Interviewer: The target is an ArsR family transcriptional regulator from Spirochaetota.

Its sequence is: MNQATCCPDSLIESYAERLKVCGHPVRLKILCLIEKENACVSELWQCLQQSQPVISQHLAVLKNKGIVSSAVDGNRRIYSISDDFVKAIIKSFPHQV

The starting minibinder is: QSEREGIRRVLRKFARSKGPKLKRAFARYGLDVSDIESPEEIAETAMSRLSTRELVEALGRVA

Predicted complex (target, then binder):
């Protein structure tokens, strides 16, 4: 709970870690595509013009830090933003791809 | 709104601990705060001049 008092160090450190991880330009684009376009993994490769290993590495970083989660939907893996702070940040961005 | 307050708090922290690096990151987005020493003023200037996306990208480069 954030009040008018001094911000707890643990909360600031948590926000800083999430901003560090999501602040990479490629990872921000991934997050936007996931949240705003419901993009699957193959669409991320095409839209970002990045190789499959590069995109997979970014997704692994995001998943390991709890920012995204994945589920199987048919023969595809679908990602979603699971972190509320990061989701709110991404939703505040203008819609664009 | 709470996401921008979270960003502001992190900006203040980095302005204190990583000031020169943060100022260099801001320069990439056309923001020159080299003459501002107050961490609070640096954070408020950045919040008013940069978009949320630019703030997040700058913080990601500093951390």
């Amino acid at each position: 709970m954030n009040q008018a008092t001094c911000c707890p160090d643990s909360l600031i450190e948590s926000y800083a870690e999430r901003l560090k991880v999501c602040g990479h330009p490629v990872r921000l684009k991934i997050l936007c595509l996931i949240e705003k376009e419901n993009a699957c993994v193959s669409e991320l490769w095409q839209c970002l013009q990045q190789s499959q290993p590069v995109i997979s590495q970014h997704l692994a970083v995001l998943k390991n830090k709890g920012i995204v989660s994945s589920a199987v939907d048919g023969n595809r893996r679908i990602y979603s933003i699971s972190d509320d702070f990061v989701k709110a940040i991404i939703k505040s961005f203008p819609h664009q791809v | 709104q709470s996401e921008r307050e979270g960003i502001r708090r992190v900006l203040r922290k980095f302005a204190r601990s990583k000031g020169p690096k943060l100022k260099r990151a801001f320069a990439r987005y056309g923001l020159d705060v080299s003459d501002i020493e107050s961490p609070e003023e640096i954070a408020e200037t950045a919040m008013s001049r940069l978009s949320t996306r630019e703030l997040v990208e700058a913080l990601g480069r500093v951390a």

Designer: All structures and outcomes here come from computational prediction, not measurement, and real binding may differ.

Interviewer: Is the L59→I variant a weaker or stronger partner for the target?

Designer: Stronger, the prediction says, so it becomes the reference. Leucine 59, in the binder's fourth helix, only grazes target L19, while isoleucine rests against it. Branching closer to the backbone probably puts the same nonpolar bulk in a better place. Binder K13 and F14 also gain contacts with target E13 and K20, respectively.

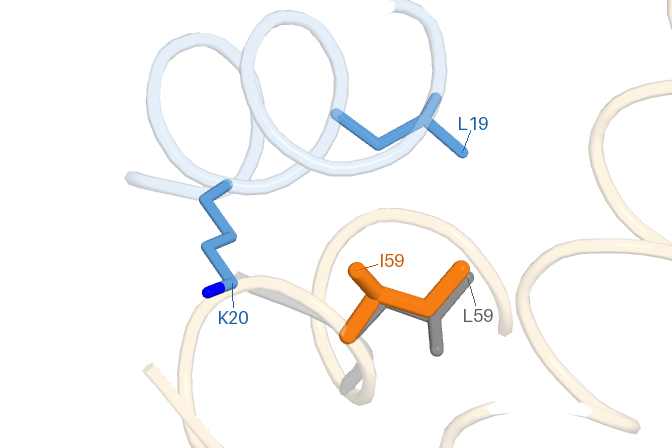
L59→I beside target L19 and K20, with the old side chain gray, the new one orange and target residues blue. Only one of the repeated predictions is pictured each time, with dashes for its possible hydrogen bonds; only those that persist from model to model count as bonds in the text.

Interviewer: Weaker or stronger: the binder with V56→I?

Designer: Much weaker, as modelled, so valine stays. From the fourth helix, V56 nestles against target L19, C22 and L28. With isoleucine, the binder has no reliable placement on the target. The difference is a single methylene group, which suggests there is very little spare room.

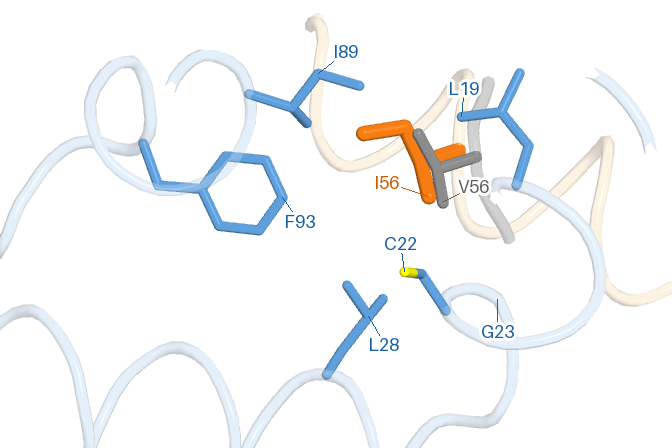
V56→I among target L19, C22, L28 and I89.

Interviewer: I only have budget for variants that improve binding. Does E3→N qualify?

Designer: It doesn't; predicted binding drops sharply. E3, in the binder's first helix, lies against target F85, A88 and I89, presumably using the nonpolar stem of its side chain. Asparagine yields no dependable bound structure. Being shorter, it may bring its polar end too close to that hydrophobic patch.

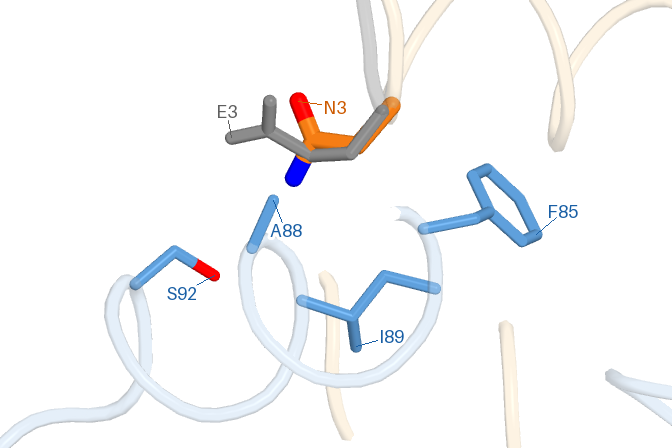
E3→N next to target F85, A88, I89 and S92.

Interviewer: Does E3→A make a weaker or stronger partner?

Designer: Apparently neither, by prediction, and the reference stands. Alanine keeps target A88 and I89 but no longer reaches F85. The glutamate's charge therefore looks dispensable, and shedding a polar group beside a greasy surface may offset the lost contact.

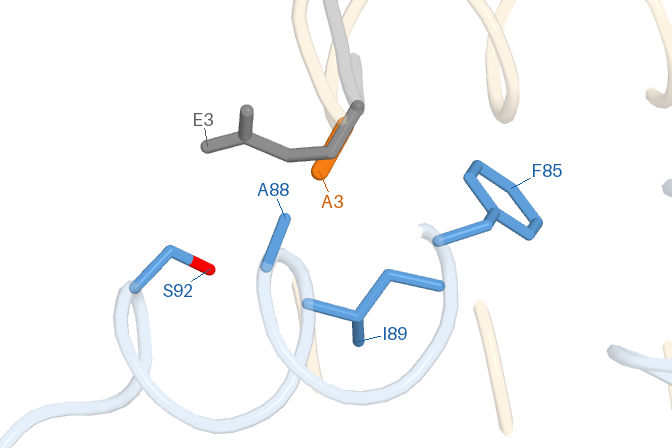
E3→A with target F85, A88 and I89.

Interviewer: And with E3→Y, weaker or stronger?

Designer: Stronger in the model, and Y3 joins I59 in the reference. Tyrosine keeps target F85, A88 and I89 and extends to S92, although binder K13 loses its packing against target E13. A broad aromatic ring plausibly covers this patch better than glutamate or alanine can.

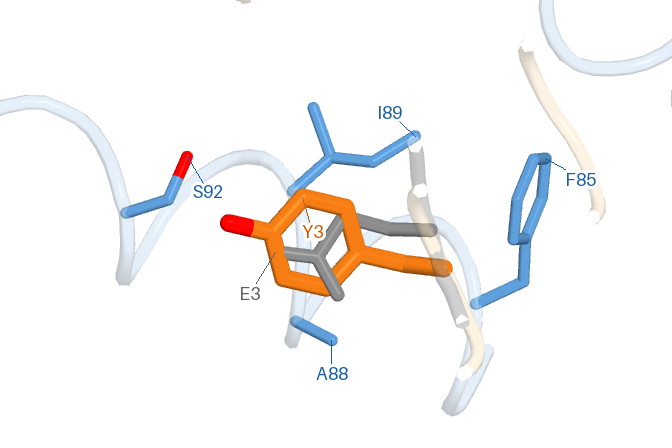
E3→Y alongside target F85, A88, I89 and S92.

Interviewer: Does I7→E earn a place in my budget?

Designer: It doesn't; computed binding falls a long way. I7, a helical turn beyond Y3, touches target L19 and I89, and with glutamate the complex can't be modelled convincingly. Burying a carboxylate between hydrocarbon side chains would strip away its water without offering a partner, which is the likely cost.

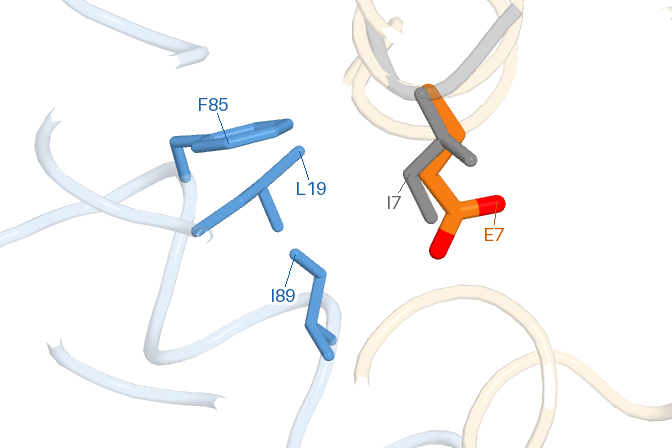
I7→E, laid onto the reference's pose, near target L19, F85 and I89.

Interviewer: Is the T52→I/I59→V variant a weaker or stronger partner?

Designer: Neither, it appears from the prediction, so neither replacement is kept. Both sit in the fourth helix and preserve their contacts, position 52 with target F93 and position 59 with target L19. Each stays branched near the backbone, so both may be tolerated, though a gain at one could hide a loss at the other.

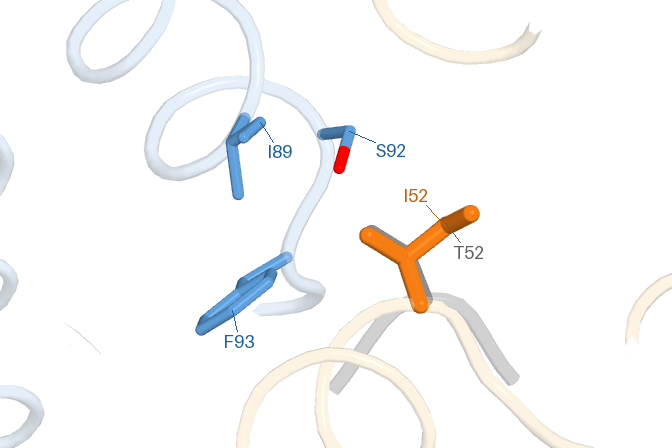
T52→I beside target I89, S92 and F93.

Interviewer: Weaker or stronger: the binder with I7→F?

Designer: Neither, as computed, and I7 stays. Phenylalanine holds target L19 but gives up I89, and binder V56 loses touch with L19. Meanwhile binder R9 gains a hydrogen bond to the backbone of target C7 and a salt bridge with D9, and binder K13 leans on target E13 again. These shifts may roughly cancel.

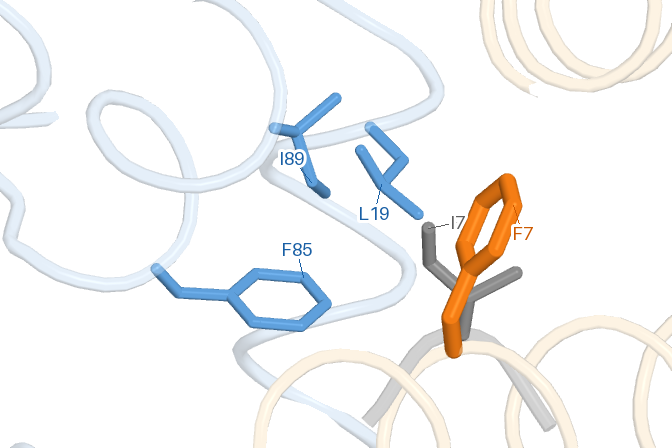
I7→F with target L19, F85 and I89.

Interviewer: If I pay only for better binding, does V56→F qualify?

Designer: It doesn't; binding is expected to go down steeply. Valine's fit against target L19, C22 and L28 gives way to a complex with no trustworthy arrangement. As with isoleucine, I infer that being hydrophobic isn't enough here if the side chain is too large.

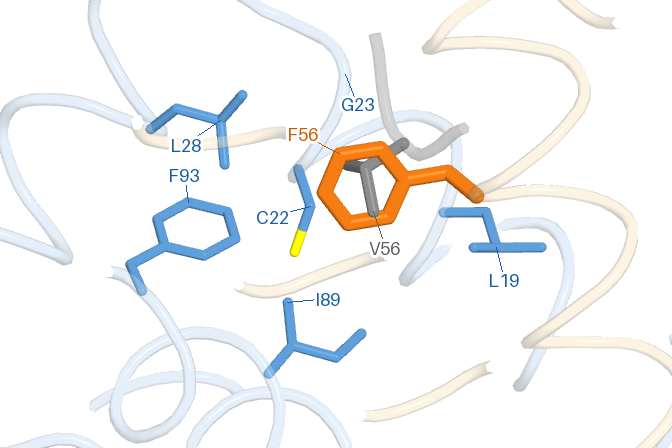
V56→F among target L19, C22, L28 and F93.

Interviewer: Is T52→H a weaker or stronger partner for the target?

Designer: Far weaker, according to the model. Like threonine, histidine touches target F93, and it even adds a hydrogen bond to S92, so the contacts don't explain the drop. An extra hydrogen bond is no guarantee of improvement, and T52 stays.

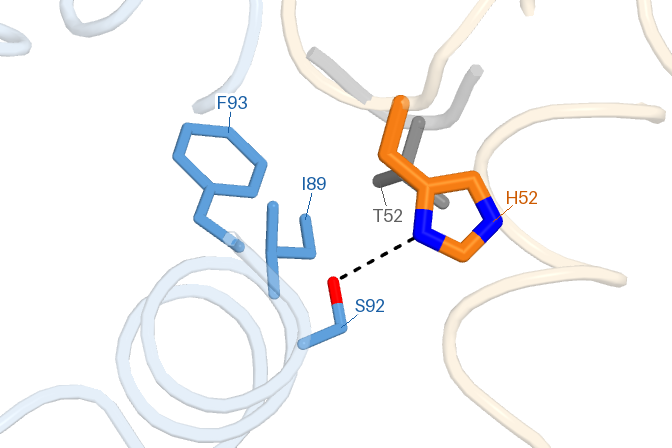
T52→H next to target I89, S92 and F93.

Interviewer: Weaker or stronger with E57→W?

Designer: Weaker, by prediction, so it isn't carried forward. Glutamate 57, in the fourth helix, meets target L28, and tryptophan meets only that same residue. The big, rigid ring finds no new partners and may be awkward to accommodate.

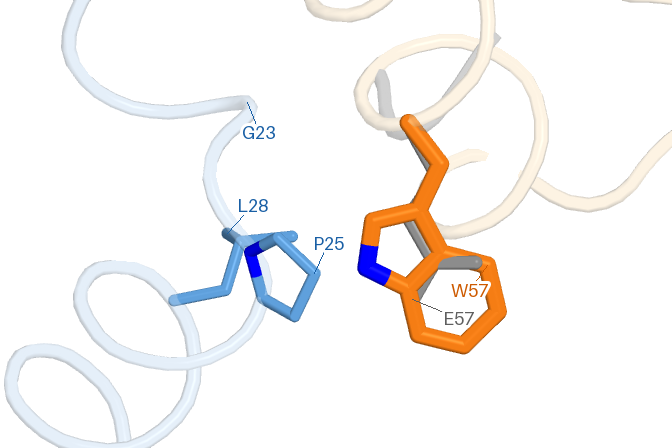
E57→W near target G23, P25 and L28.

Interviewer: Would G60→Y/A63→Q qualify for my budget?

Designer: It wouldn't; modelled binding is much lower. G60, in the fourth helix, just brushes target L19, K20 and G23, whereas tyrosine lies against G23 and H24. Position 63, in the binder's terminal loop, contacts target K20 either way. I suspect glycine allows a close approach that the ring obstructs, but the two replacements aren't separated.

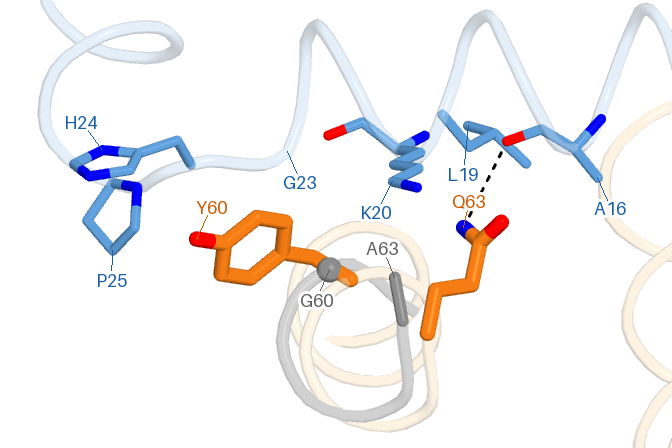
G60→Y/A63→Q with target L19, K20, G23 and H24.

Interviewer: Is the F14→S variant a weaker or stronger partner?

Designer: Apparently neither, as modelled, and the reference is unchanged. F14, in the first helix, rests on target A16 and K20, while serine makes no lasting contact with the target. Losing a whole ring with so little effect suggests that those contacts contribute little.

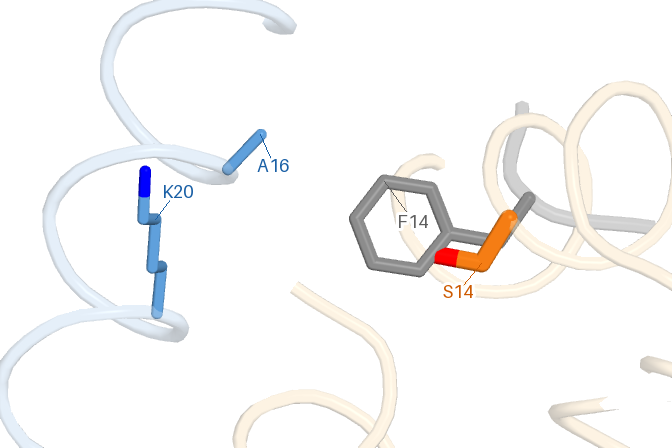
F14→S beside target A16 and K20.

Interviewer: Weaker or stronger: the binder with E57→L?

Designer: Stronger, the prediction says, and L57 enters the reference alongside Y3 and I59. Glutamate reaches only target L28, but leucine also meets G23, H24 and P25. A medium-sized nonpolar side chain seems to follow the shape of this loop and the start of the next helix better than glutamate or tryptophan.

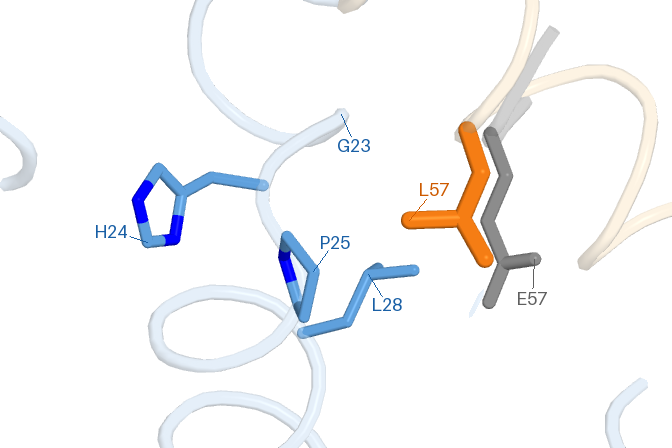
E57→L alongside target G23, H24, P25 and L28.

Interviewer: Does V56→S/G60→L qualify as an improvement worth paying for?

Designer: It doesn't; expected binding falls heavily, and no credible binding position emerges. Serine puts a small polar group where valine meets target L19, C22 and L28. Leucine adds bulk where glycine skims target L19, K20 and G23. Lost hydrophobic contact, crowding or both could be responsible.

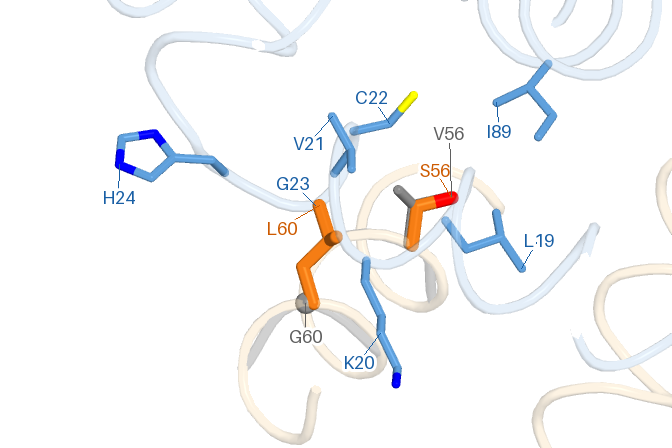
V56→S/G60→L, laid onto the reference's pose, near target L19, K20, C22 and G23.

Interviewer: Does F14→E make a weaker or stronger partner?

Designer: Neither, judging by the prediction, so F14 stays. Glutamate trades the ring's contacts with target A16 and K20 for a salt bridge to K20. However, binder K13 and K18 now lie near that same positive charge, and their repulsion may offset the attraction. Binder I59 also gains target K20, while binder I7 loses target L19.

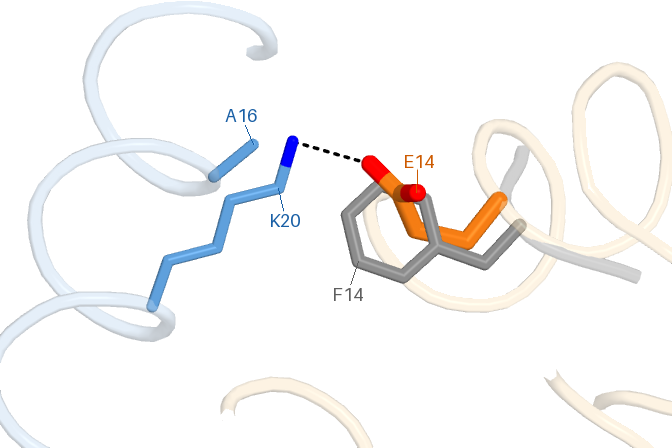
F14→E with target A16 and K20.

Interviewer: Weaker or stronger with R9→V/F14→Y?

Designer: Stronger, as computed, and both go into the reference. In the first helix, R9 touches target I12, while valine touches both I12 and Y15. Tyrosine 14 only grazes target A16, where phenylalanine rests on A16 and K20. Elsewhere, binder K13 gains target A16 and binder L57 loses target G23. Valine's added nonpolar contact is a plausible explanation, but neither replacement appears alone, so the credit belongs to the pair.

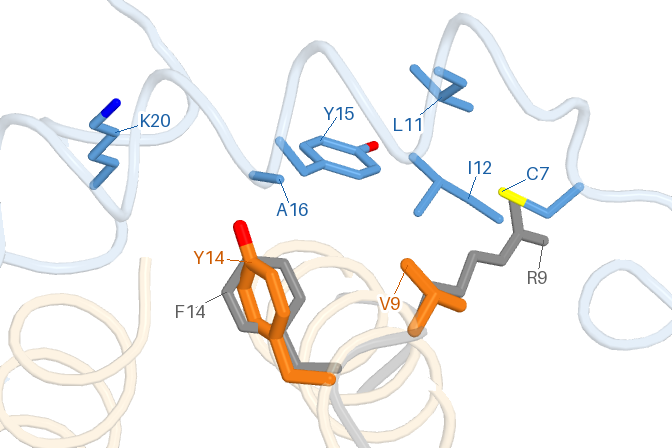
R9→V/F14→Y beside target I12, Y15, A16 and K20.

Interviewer: On the same budget, does E5→L qualify?

Designer: It doesn't; predicted binding is flat. E5, in the first helix, has only a glancing contact with target A4, and leucine makes no persistent contact. Extra hydrophobicity probably buys nothing without a surface to bury it against.

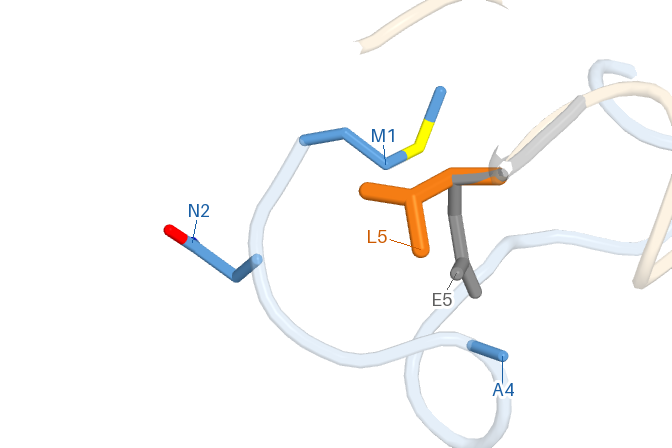
E5→L near target M1, N2 and A4.

Interviewer: Is the E5→I variant a weaker or stronger partner?

Designer: Apparently neither, in the model, so E5 stays. Isoleucine also gives up the faint touch on target A4 and finds no steady substitute. This position seems to lie outside the working interface.

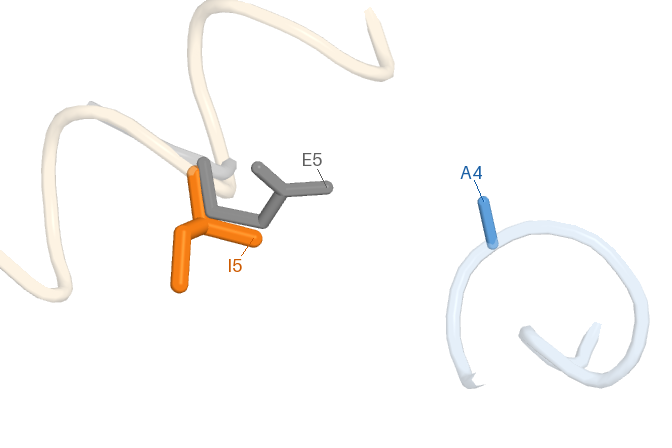
E5→I near target A4.

Interviewer: Which design comes out best overall?

Designer: The one carrying E3→Y/R9→V/F14→Y/E57→L/L59→I. It is predicted to bind far better than the start, and its interface is modelled with confidence.

Its sequence is: QSYREGIRVVLRKYARSKGPKLKRAFARYGLDVSDIESPEEIAETAMSRLSTRELVLAIGRVA

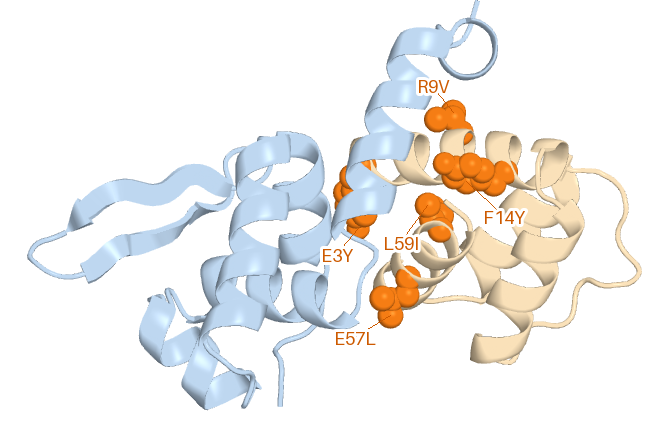
The whole final complex, with the target pale blue, the binder pale orange and side chains that differ from the start as orange spheres.

Interviewer: What does this target want from a binder?

Designer: The predictions favor a mostly nonpolar face, built from the first and fourth helices and closely matched in size to the target's surface. Binder I7, V10, V56 and I59 gather around target L19. Position 56 looks especially demanding, with valine preferred over both larger side chains. Position 7 accepts isoleucine or phenylalanine, and position 59 does better with isoleucine than leucine.

Around that centre, they favor tyrosine at 3 to cover target F85, A88, I89 and S92, and leucine at 57 against target P25 and L28. Valine at 9, facing target I12 and Y15, is favored together with tyrosine at 14. Binder T52 and R53 meet target F93, and binder K13 forms a salt bridge with target E13, though no variant tests R53, K13 or V10.

The predictions argue against asparagine at 3, a negative charge at 7, histidine at 52 and tryptophan at 57. Keeping glycine at 60 looks prudent, although both variants that enlarge it carry a second replacement. Single replacements at 5 and 14 make little difference to computed binding, so those positions appear to offer the most freedom.